An asparagine in a loop of the target, the peptide chaperone PqqD from Chthoniobacterales, marks this binding site. It follows a strand with an exposed edge, and beside it lies a helical surface that mixes hydrophobic and acidic side chains. The binder is a 120-residue nanobody. Structures and outcomes here come from a prediction model, so every effect on binding is presumably a reasonable guess, but none has been measured.

Target sequence: MPNTEINPQSRPALAPKVRLQTDQVTGKTVLLYPEGLLQLNSTAQAVVSRCDGKISVDDILCSLGEEYEVGVETLRSDVSEIFSELHQRRLLVFNL

Starting nanobody: QVQLQESGGGLVQAGGSLRLSCAASGSISILNILGWYRQAPGKQRELVAHSTKGGITTYADSVKGRFTISRDNAKNTVYLQMNSLKPEDTAVYYCNALKYRSPYLTDVYWGQGTQVTVSS

Modelled complex:
């Protein structure tokens, strides 16, 4: 696996020209961007909806852990995988 | 990147038939879902039919018994045979494809659309 270390204090946000929408046809949450459209499951939606550029990766993890009552290690793994994929595709930016 | 190209649309008399085709290019893997949606003027885009790569099909109630979806996995191509066409079937028909990337993320692809017009 390529190293996808994301600074836990960074504040993720949607990259320029990327929008989060509900697809009116399917009811699924999608990311729209100039080259395509990416459908998110409920977990990815919960992560991405918190990516407002104002709270850190660690803050997002804490918020999710509280809301969903999920074990920290499992949550961290899922969230890291989602962030890594979206960062690699340039759909999220991670600013300090 | 996957690009979808529809063909086979046109003008047809009520009761007639058309066969739509959609070829997916740029994908080396078999697409998980291929299907058809349609959008009439002033209405939301709606599902017409879709097919899994394993051949499980789903149809909108309004087209059951009249339309048949099929796919050729080797060519990443999907077809829609439309029989007993009605004026209500008039719409732009869009090819749609899904490619599962992870348990969390699915790529969605749309064609540009092909016009089907059914005259009374």
């Amino acid at each position: 696996m390529p190293n996808t270390e994301i600074n836990p204090q960074s504040r993720p946000a949607l990259a320029p020209k990327v929008r989060l929408q509900t697809d009116q046809v399917t009811g699924k949450t999608v990311l729209l961007y100039p080259e395509g459209l990416l459908q998110l499951n409920s977990t990815a939606q919960a992560v991405v909806s918190r990516c407002d550029g104002k709270i850190s990766v660690d803050d997002i993890l804490c918020s999710l852990g509280e809301e969903y009552e999920v074990g920290v290690e499992t949550l961290r793994s899922d969230v890291s995988e989602i962030f890594s994929e979206l960062h690699q595709r340039r759909l999220l930016v991670f600013n300090l | 990147q996957v690009q979808l190209q529809e063909s086979g649309g046109g003008l047809v008399q009520a009761g007639g038939s058309l066969r739509l085709s959609c070829a997916a290019s740029g994908s080396i893997s078999i697409l998980n879902i291929l299907g058809w949606y349609r959008q009439a003027p002033g209405k939301q885009r709606e599902l017409v039919a879709h097919s899994t790569k394993g051949g499980i099909t789903t149809y909108a109630d309004s087209v059951k018994g009249r339309f048949t979806i099929s796919r050729d996995n080797a060519k990443n191509t999907v077809y829609l045979q439309m029989n007993s066409l009605k004026p209500e079937d008039t719409a732009v028909y869009y090819c749609n494809a899904l490619k599962y990337r992870s348990p969390y993320l699915t790529d969605v692809y749309w064609g540009q659309g092909t016009q089907v017009t059914v005259s009374s």

Residues are numbered sequentially along each chain, with no antibody numbering scheme. The asparagine is the target's Asn41, and the binder reaches it with CDR3. Binder Pro103 and Tyr104 hydrogen-bond to it through their backbones, while Thr106 and Val108 pair backbone to backbone with the target's Gln39 and Leu37, much as in a β-sheet. The side chains of Tyr104 and Leu105 lie against the target's helices. Binder Asp107 forms a salt bridge with the target's Arg89, which also has binder Arg101 nearby. Framework residues Tyr37 and Arg45 rest against the target's Val25.

Tyr104Asp/Leu105Tyr in CDR3 produces much looser predicted binding than the starting design. Tyr104 lies against the target's Asn41, Thr43, Asp78, Glu81 and Ile82 and hydrogen-bonds to Asp78, while Leu105 touches Leu38, Glu85 and Leu86. The variant has no reliable pose, so its contacts are unknown. A short acid among acidic neighbours could be responsible, as could a hydroxyl in a largely hydrophobic spot.

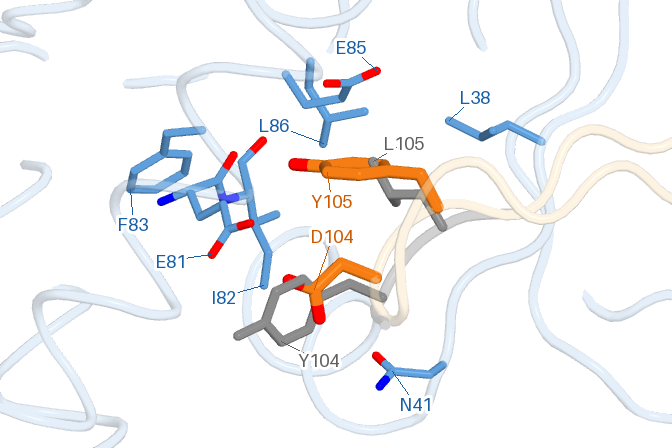
Tyr104Asp/Leu105Tyr laid onto the earlier pose near the target's Leu38, Asn41, Ile82 and Glu85, with old side chains in gray, new ones in orange and target residues in blue. Only one of the repeated predictions is pictured each time, with dashes for its possible hydrogen bonds; a bond that most other predictions lack is treated as absent in the text.

For Tyr100Phe/Pro103Glu, also in CDR3, the computed verdict is an improved binder. Position 100 has no lasting contact with the target as either residue, and Glu103 keeps the backbone hydrogen bond that proline makes to the target's Asn41. The contacts do not explain the gain or assign it to either substitution. Both are carried forward in the best design so far.

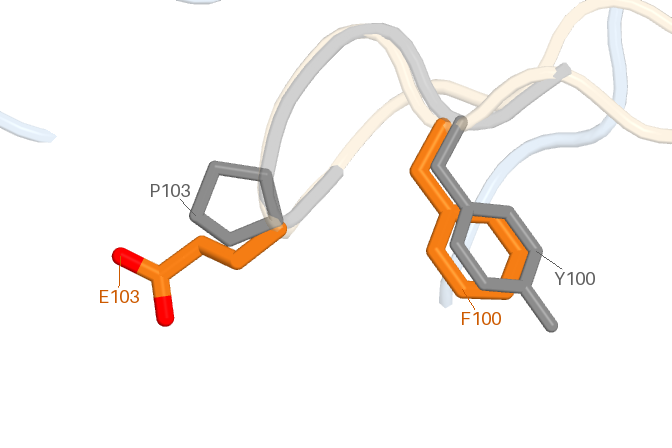
Tyr100Phe/Pro103Glu, with no target residue close enough to be drawn.

Tyr104Ser/Asp107Asn is expected to weaken binding greatly. Serine is too small to cover the target surface under the tyrosine ring, and asparagine lacks the charge for Asp107's salt bridge to the target's Arg89. Either loss may matter, but the model cannot place the variant with confidence, and it is dropped.

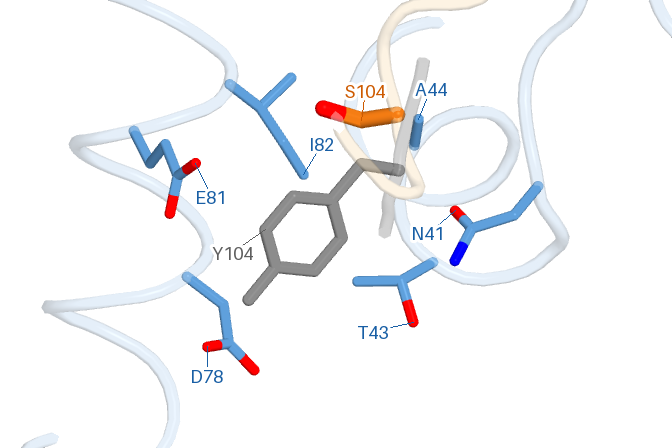
Tyr104Ser laid onto the earlier pose, with the target's Asn41, Thr43, Asp78, Glu81 and Ile82.

In silico, the Tyr104Pro variant's affinity falls far below that of the best design so far. No dependable pose emerges, and this time a single substitution is responsible. Proline removes the aromatic ring and its hydroxyl, and it has no backbone NH, which could disrupt the pairing with the target's Asn41. Tyrosine stays.

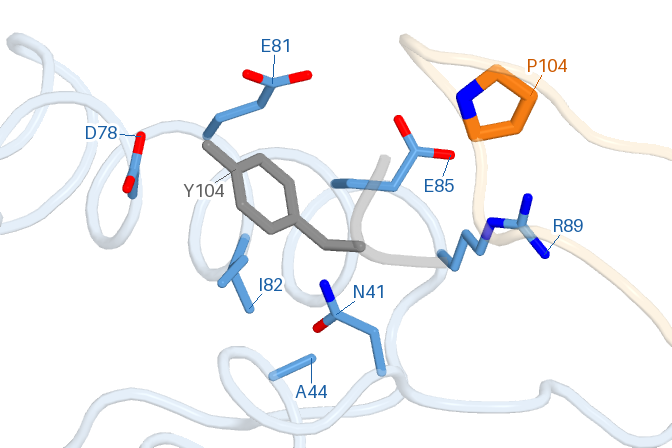
Tyr104Pro laid onto the earlier pose, with the target's Asn41, Asp78, Glu81 and Ile82.

Compared with the best design so far, Tyr104Trp/Val108Ser gives much looser predicted binding. Tryptophan is aromatic but bulkier than tyrosine, and it lacks the hydroxyl that can reach the target's Asp78. Serine gives up the hydrophobic group with which Val108 leans on the target's Leu37. The pose is uncertain, and the two effects cannot be separated.

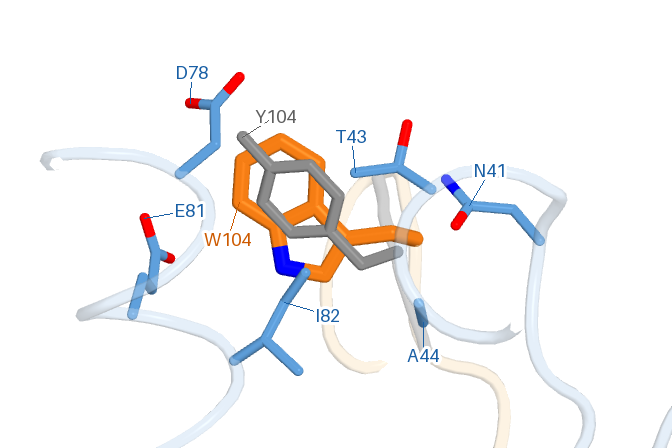
Tyr104Trp with the target's Asn41, Thr43, Asp78, Glu81 and Ile82.

Glu103Gln/Thr106Asn comes out of the model as an impaired binder. Gln103 keeps the backbone bond to the target's Asn41. Asn106 keeps the backbone pairing with the target's Gln39 and adds another hydrogen bond to it, so the contacts alone do not account for the decline. The lost charge at 103 or the changed shape at 106 may be involved, and neither substitution is kept.

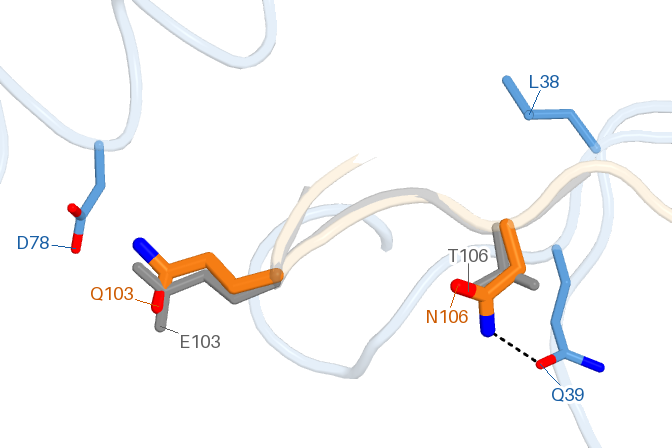
Glu103Gln/Thr106Asn with the target's Leu38, Gln39 and Asp78.

Ser102Tyr/Val108Ala is expected to weaken binding sharply. Binder Ser102 only grazes the target's Glu81, and a tyrosine there might crowd the helix. Alanine at 108 offers the target's Leu37 less surface than valine does. Both explanations are tentative, because the variant settles into no trustworthy pose.

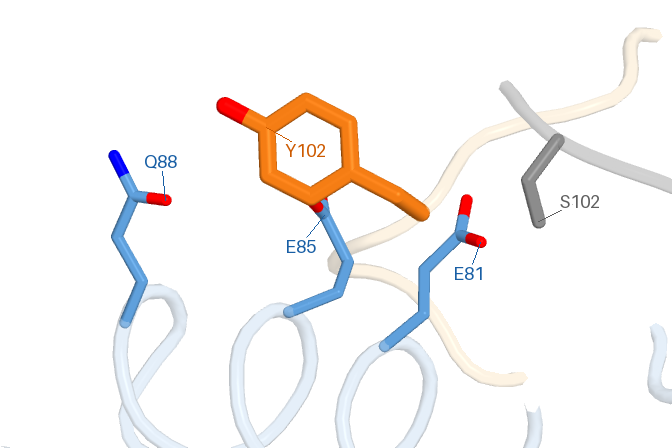
Ser102Tyr laid onto the earlier pose, with the target's Glu81, Glu85 and Gln88.

The modelled affinity of Ile56Thr/Leu105Phe improves on the best design so far. Position 56, in CDR2, makes no steady contact before or after. Phe105 keeps leucine's contacts with the target's Leu38, Glu85 and Leu86 and also reaches Leu40, Ala44 and Ile82. The larger ring appears to fill a hydrophobic hollow between strand and helices more completely, although this pair alone cannot establish that. Both substitutions are carried forward.

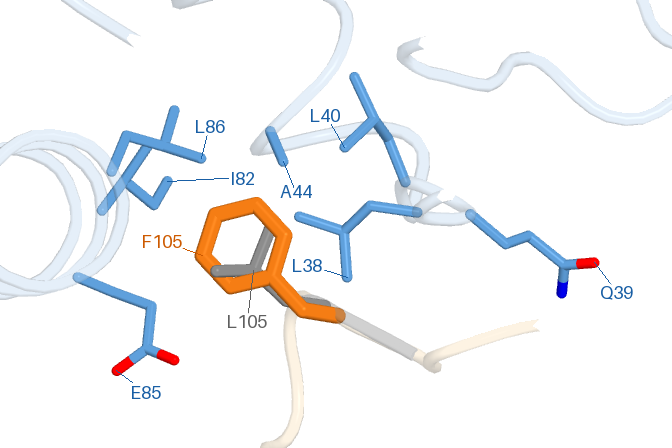
Leu105Phe with the target's Leu38, Leu40, Ala44, Ile82, Glu85 and Leu86.

Thr106Asn on its own produces looser predicted binding than this updated design. The backbone pairing with the target's Gln39 holds and the extra hydrogen bond reappears. Binder Ser102 also gains a hydrogen bond to the target's Glu85, and binder Val108 now touches Gln39. More contacts evidently need not mean a better design. Threonine branches at its β-carbon and favors an extended backbone, which may count for more in this strand-like segment.

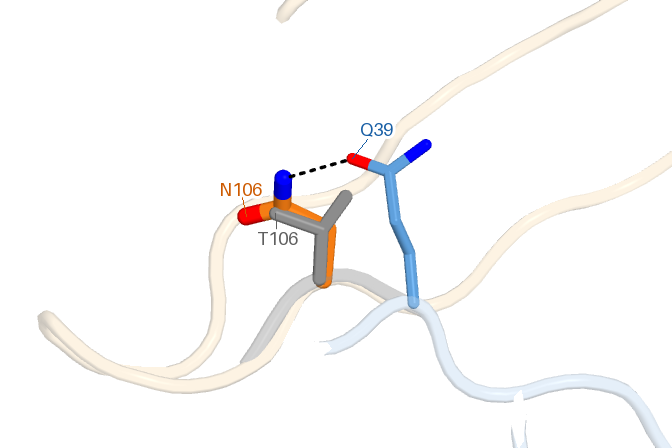
Thr106Asn beside the target's Gln39.

For Thr106Leu, the computed verdict is a greatly impaired binder. Leucine retains the backbone pairing and packs its side chain against the target's Gln39, so no lost contact explains the drop. Like asparagine, it is longer than threonine and lacks the β-branch, and it also puts a wholly nonpolar group beside a polar amide. Thr106 stays.

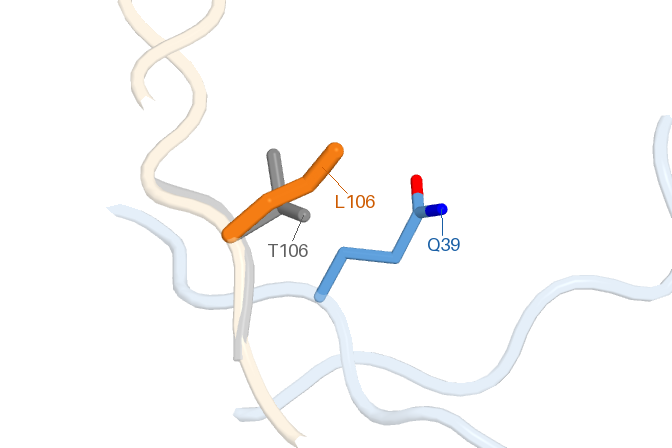
Thr106Leu beside the target's Gln39.

Tyr104Glu/Thr106Ser is expected to weaken binding severely. The model finds no convincing placement. In the previous pose, glutamate would replace the ring with a negative charge near the target's Asp78 and Glu81, while serine would keep a hydroxyl opposite Gln39 but lose threonine's branch. The share of each is unknown.

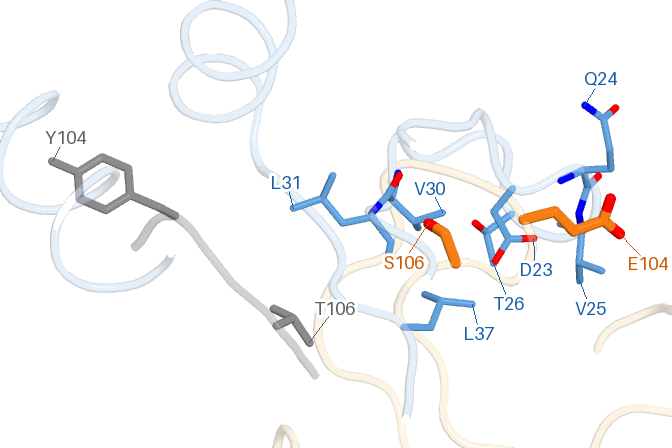
Tyr104Glu/Thr106Ser laid onto the earlier pose, with the target's Asp23, Gln24, Val25, Thr26, Leu31 and Leu37.

In silico, the affinity of the Asn32Asp variant rises above that of the best design so far. Neither residue at this CDR1 position has a persistent contact with the target, so the interface offers no direct explanation. The added charge might influence the binder's own loops or act at a distance. Asp32 is carried forward.

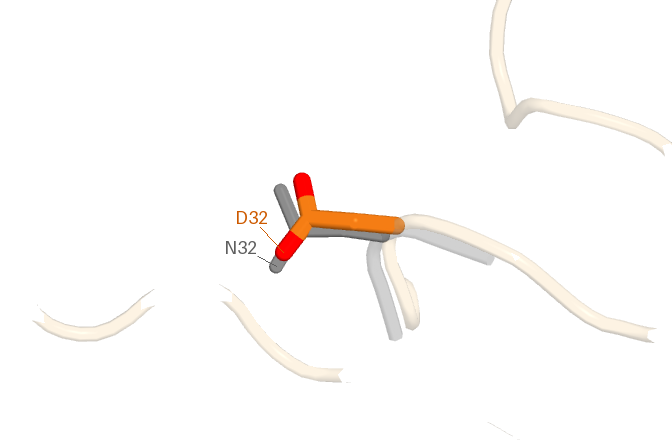
Asn32Asp, with no target residue within drawing range.

Tyr104Arg produces far looser predicted binding than the Asp32 design. Arginine keeps the backbone pairing with the target's Asn41, still touches Asn41 and Ile82, and forms salt bridges with Asp78 and Glu81. A close approach of like charges between binder Glu103 and the target's Asp78 also disappears. However, tyrosine's packing against Thr43, Asp78 and Glu81 is lost. The ring's fit seems to be worth more here than complementary charge.

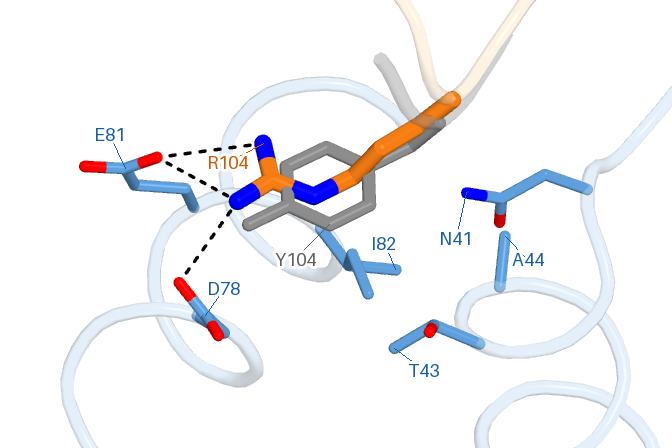
Tyr104Arg with the target's Asn41, Thr43, Asp78, Glu81 and Ile82.

Thr56Ile, which restores the original CDR2 residue, is modelled as an equivalent binder. Neither side chain engages the target steadily. This suggests that the earlier gain from Ile56Thr/Leu105Phe comes from the phenylalanine. The best design so far keeps Thr56.

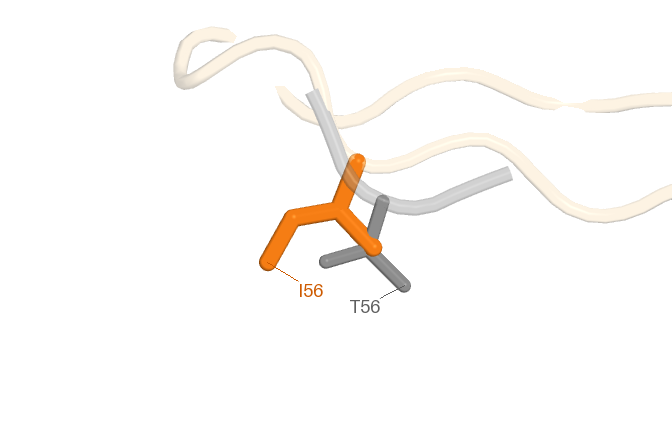
Thr56Ile, with no target residue near enough to show.

Tyr104His/Val108Ser is expected to weaken binding. Histidine preserves the backbone pairing and much of the ring packing, but it loses contact with the target's Glu81 and the hydrogen bond to Asp78. Ser108 still pairs with the backbone of the target's Leu37, but its packing shifts from Leu37 to Gln39, which binder Thr106 now also packs against. The smaller ring and the lost hydrophobic contact are both plausible costs, and the variant is set aside.

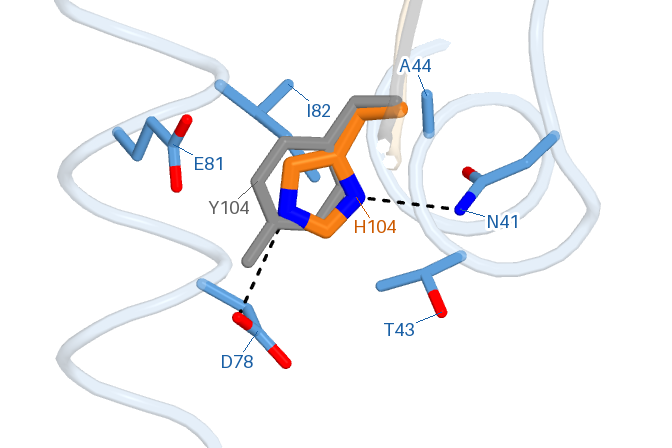
Tyr104His with the target's Asn41, Thr43, Asp78, Glu81 and Ile82.

The Arg101Tyr variant's computed affinity is on par with the best design so far. Tyrosine removes the positive charge near the target's Arg89 and packs against Glu85 and Arg89. Binder Ser102 gains a hydrogen bond to Glu85, while Tyr104 loses its packing against the target's Asn41. These changes may offset one another, or may each matter little. Arg101 stays.

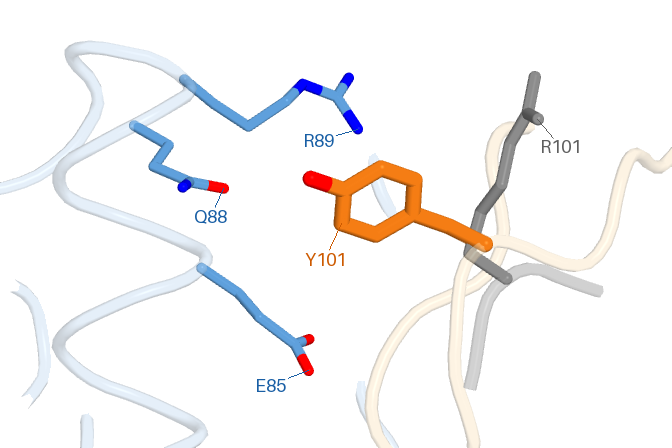
Arg101Tyr with the target's Glu85, Gln88 and Arg89.

Glu103Pro/Phe105Leu, which restores two starting residues, produces much looser predicted binding. Leucine no longer reaches the target's Leu40, Ala44 and Ile82, consistent with the hollow preferring a larger side chain. Proline keeps the backbone bond to the target's Asn41 and removes the like charge near Asp78, so any cost at 103 is not visible in the contacts.

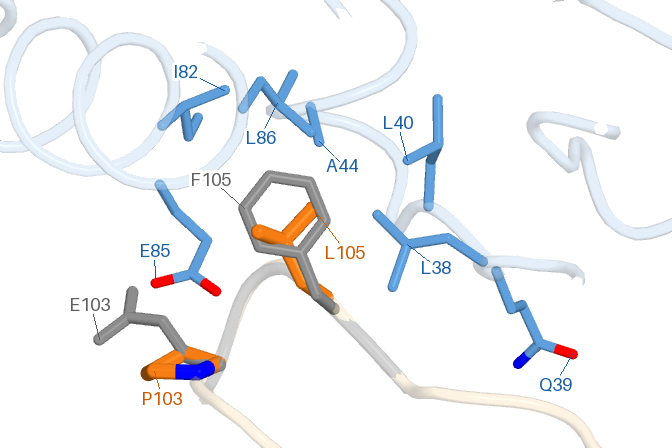
Glu103Pro/Phe105Leu with the target's Leu38, Leu40, Ala44, Ile82, Glu85 and Leu86.

For Asp32Asn/Glu103Pro, the model's verdict is a greatly impaired binder. Position 32 remains without steady contact, and Pro103 again keeps the bond to the target's Asn41, so the contacts leave the loss unexplained. Reversing Asn32Asp presumably accounts for part of it. Both variants that restore Pro103 fare poorly, which hints that glutamate suits the loop better, though this substitution is never tested alone.

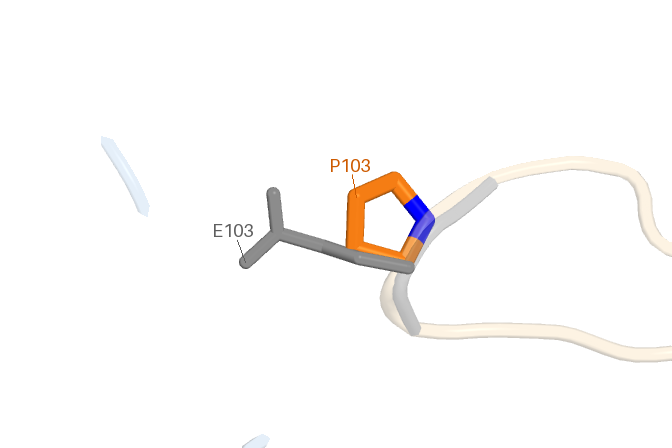
Glu103Pro, with no target residue close enough to appear.

The overall best design carries Asn32Asp/Ile56Thr/Tyr100Phe/Pro103Glu/Leu105Phe. It is predicted to bind far better than the start, and its interface is modelled with confidence.

Final nanobody: QVQLQESGGGLVQAGGSLRLSCAASGSISILDILGWYRQAPGKQRELVAHSTKGGTTTYADSVKGRFTISRDNAKNTVYLQMNSLKPEDTAVYYCNALKFRSEYFTDVYWGQGTQVTVSS

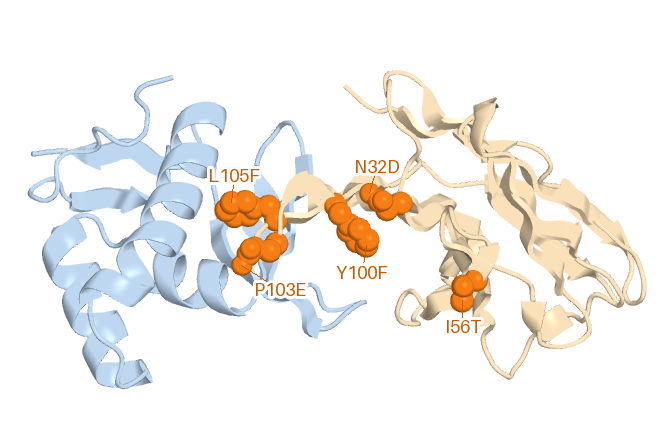
The whole final complex, with the target in pale blue, the binder in pale orange and side chains that differ from the start as orange spheres.

For this target, the predictions favor an extended CDR3 whose backbone pairs with the target's Leu37, Gln39 and Asn41, with two neighbouring aromatic residues against the helices. Binder position 104 is best served by tyrosine, which covers the target's Thr43, Glu81 and Ile82 and hydrogen-bonds to Asp78. Position 105 favors phenylalanine, which fills the hollow lined by the target's Leu38, Leu40, Ala44, Ile82 and Leu86. At 106, compact, β-branched threonine is preferred.

Asp107 opposite the target's Arg89 and Val108 against its Leu37 are sensible to keep, though they are only ever changed alongside other residues. Asp32 helps for reasons the contacts do not reveal, and Glu103, introduced with Phe100, may do so too. Positions 56 and 101 tolerate the alternatives tried.

The predictions argue against replacing Tyr104, even with an arginine that matches the local charge, and against asparagine or leucine at 106. An added salt bridge, hydrogen bond or packing contact is not enough on its own to improve predicted binding at this site.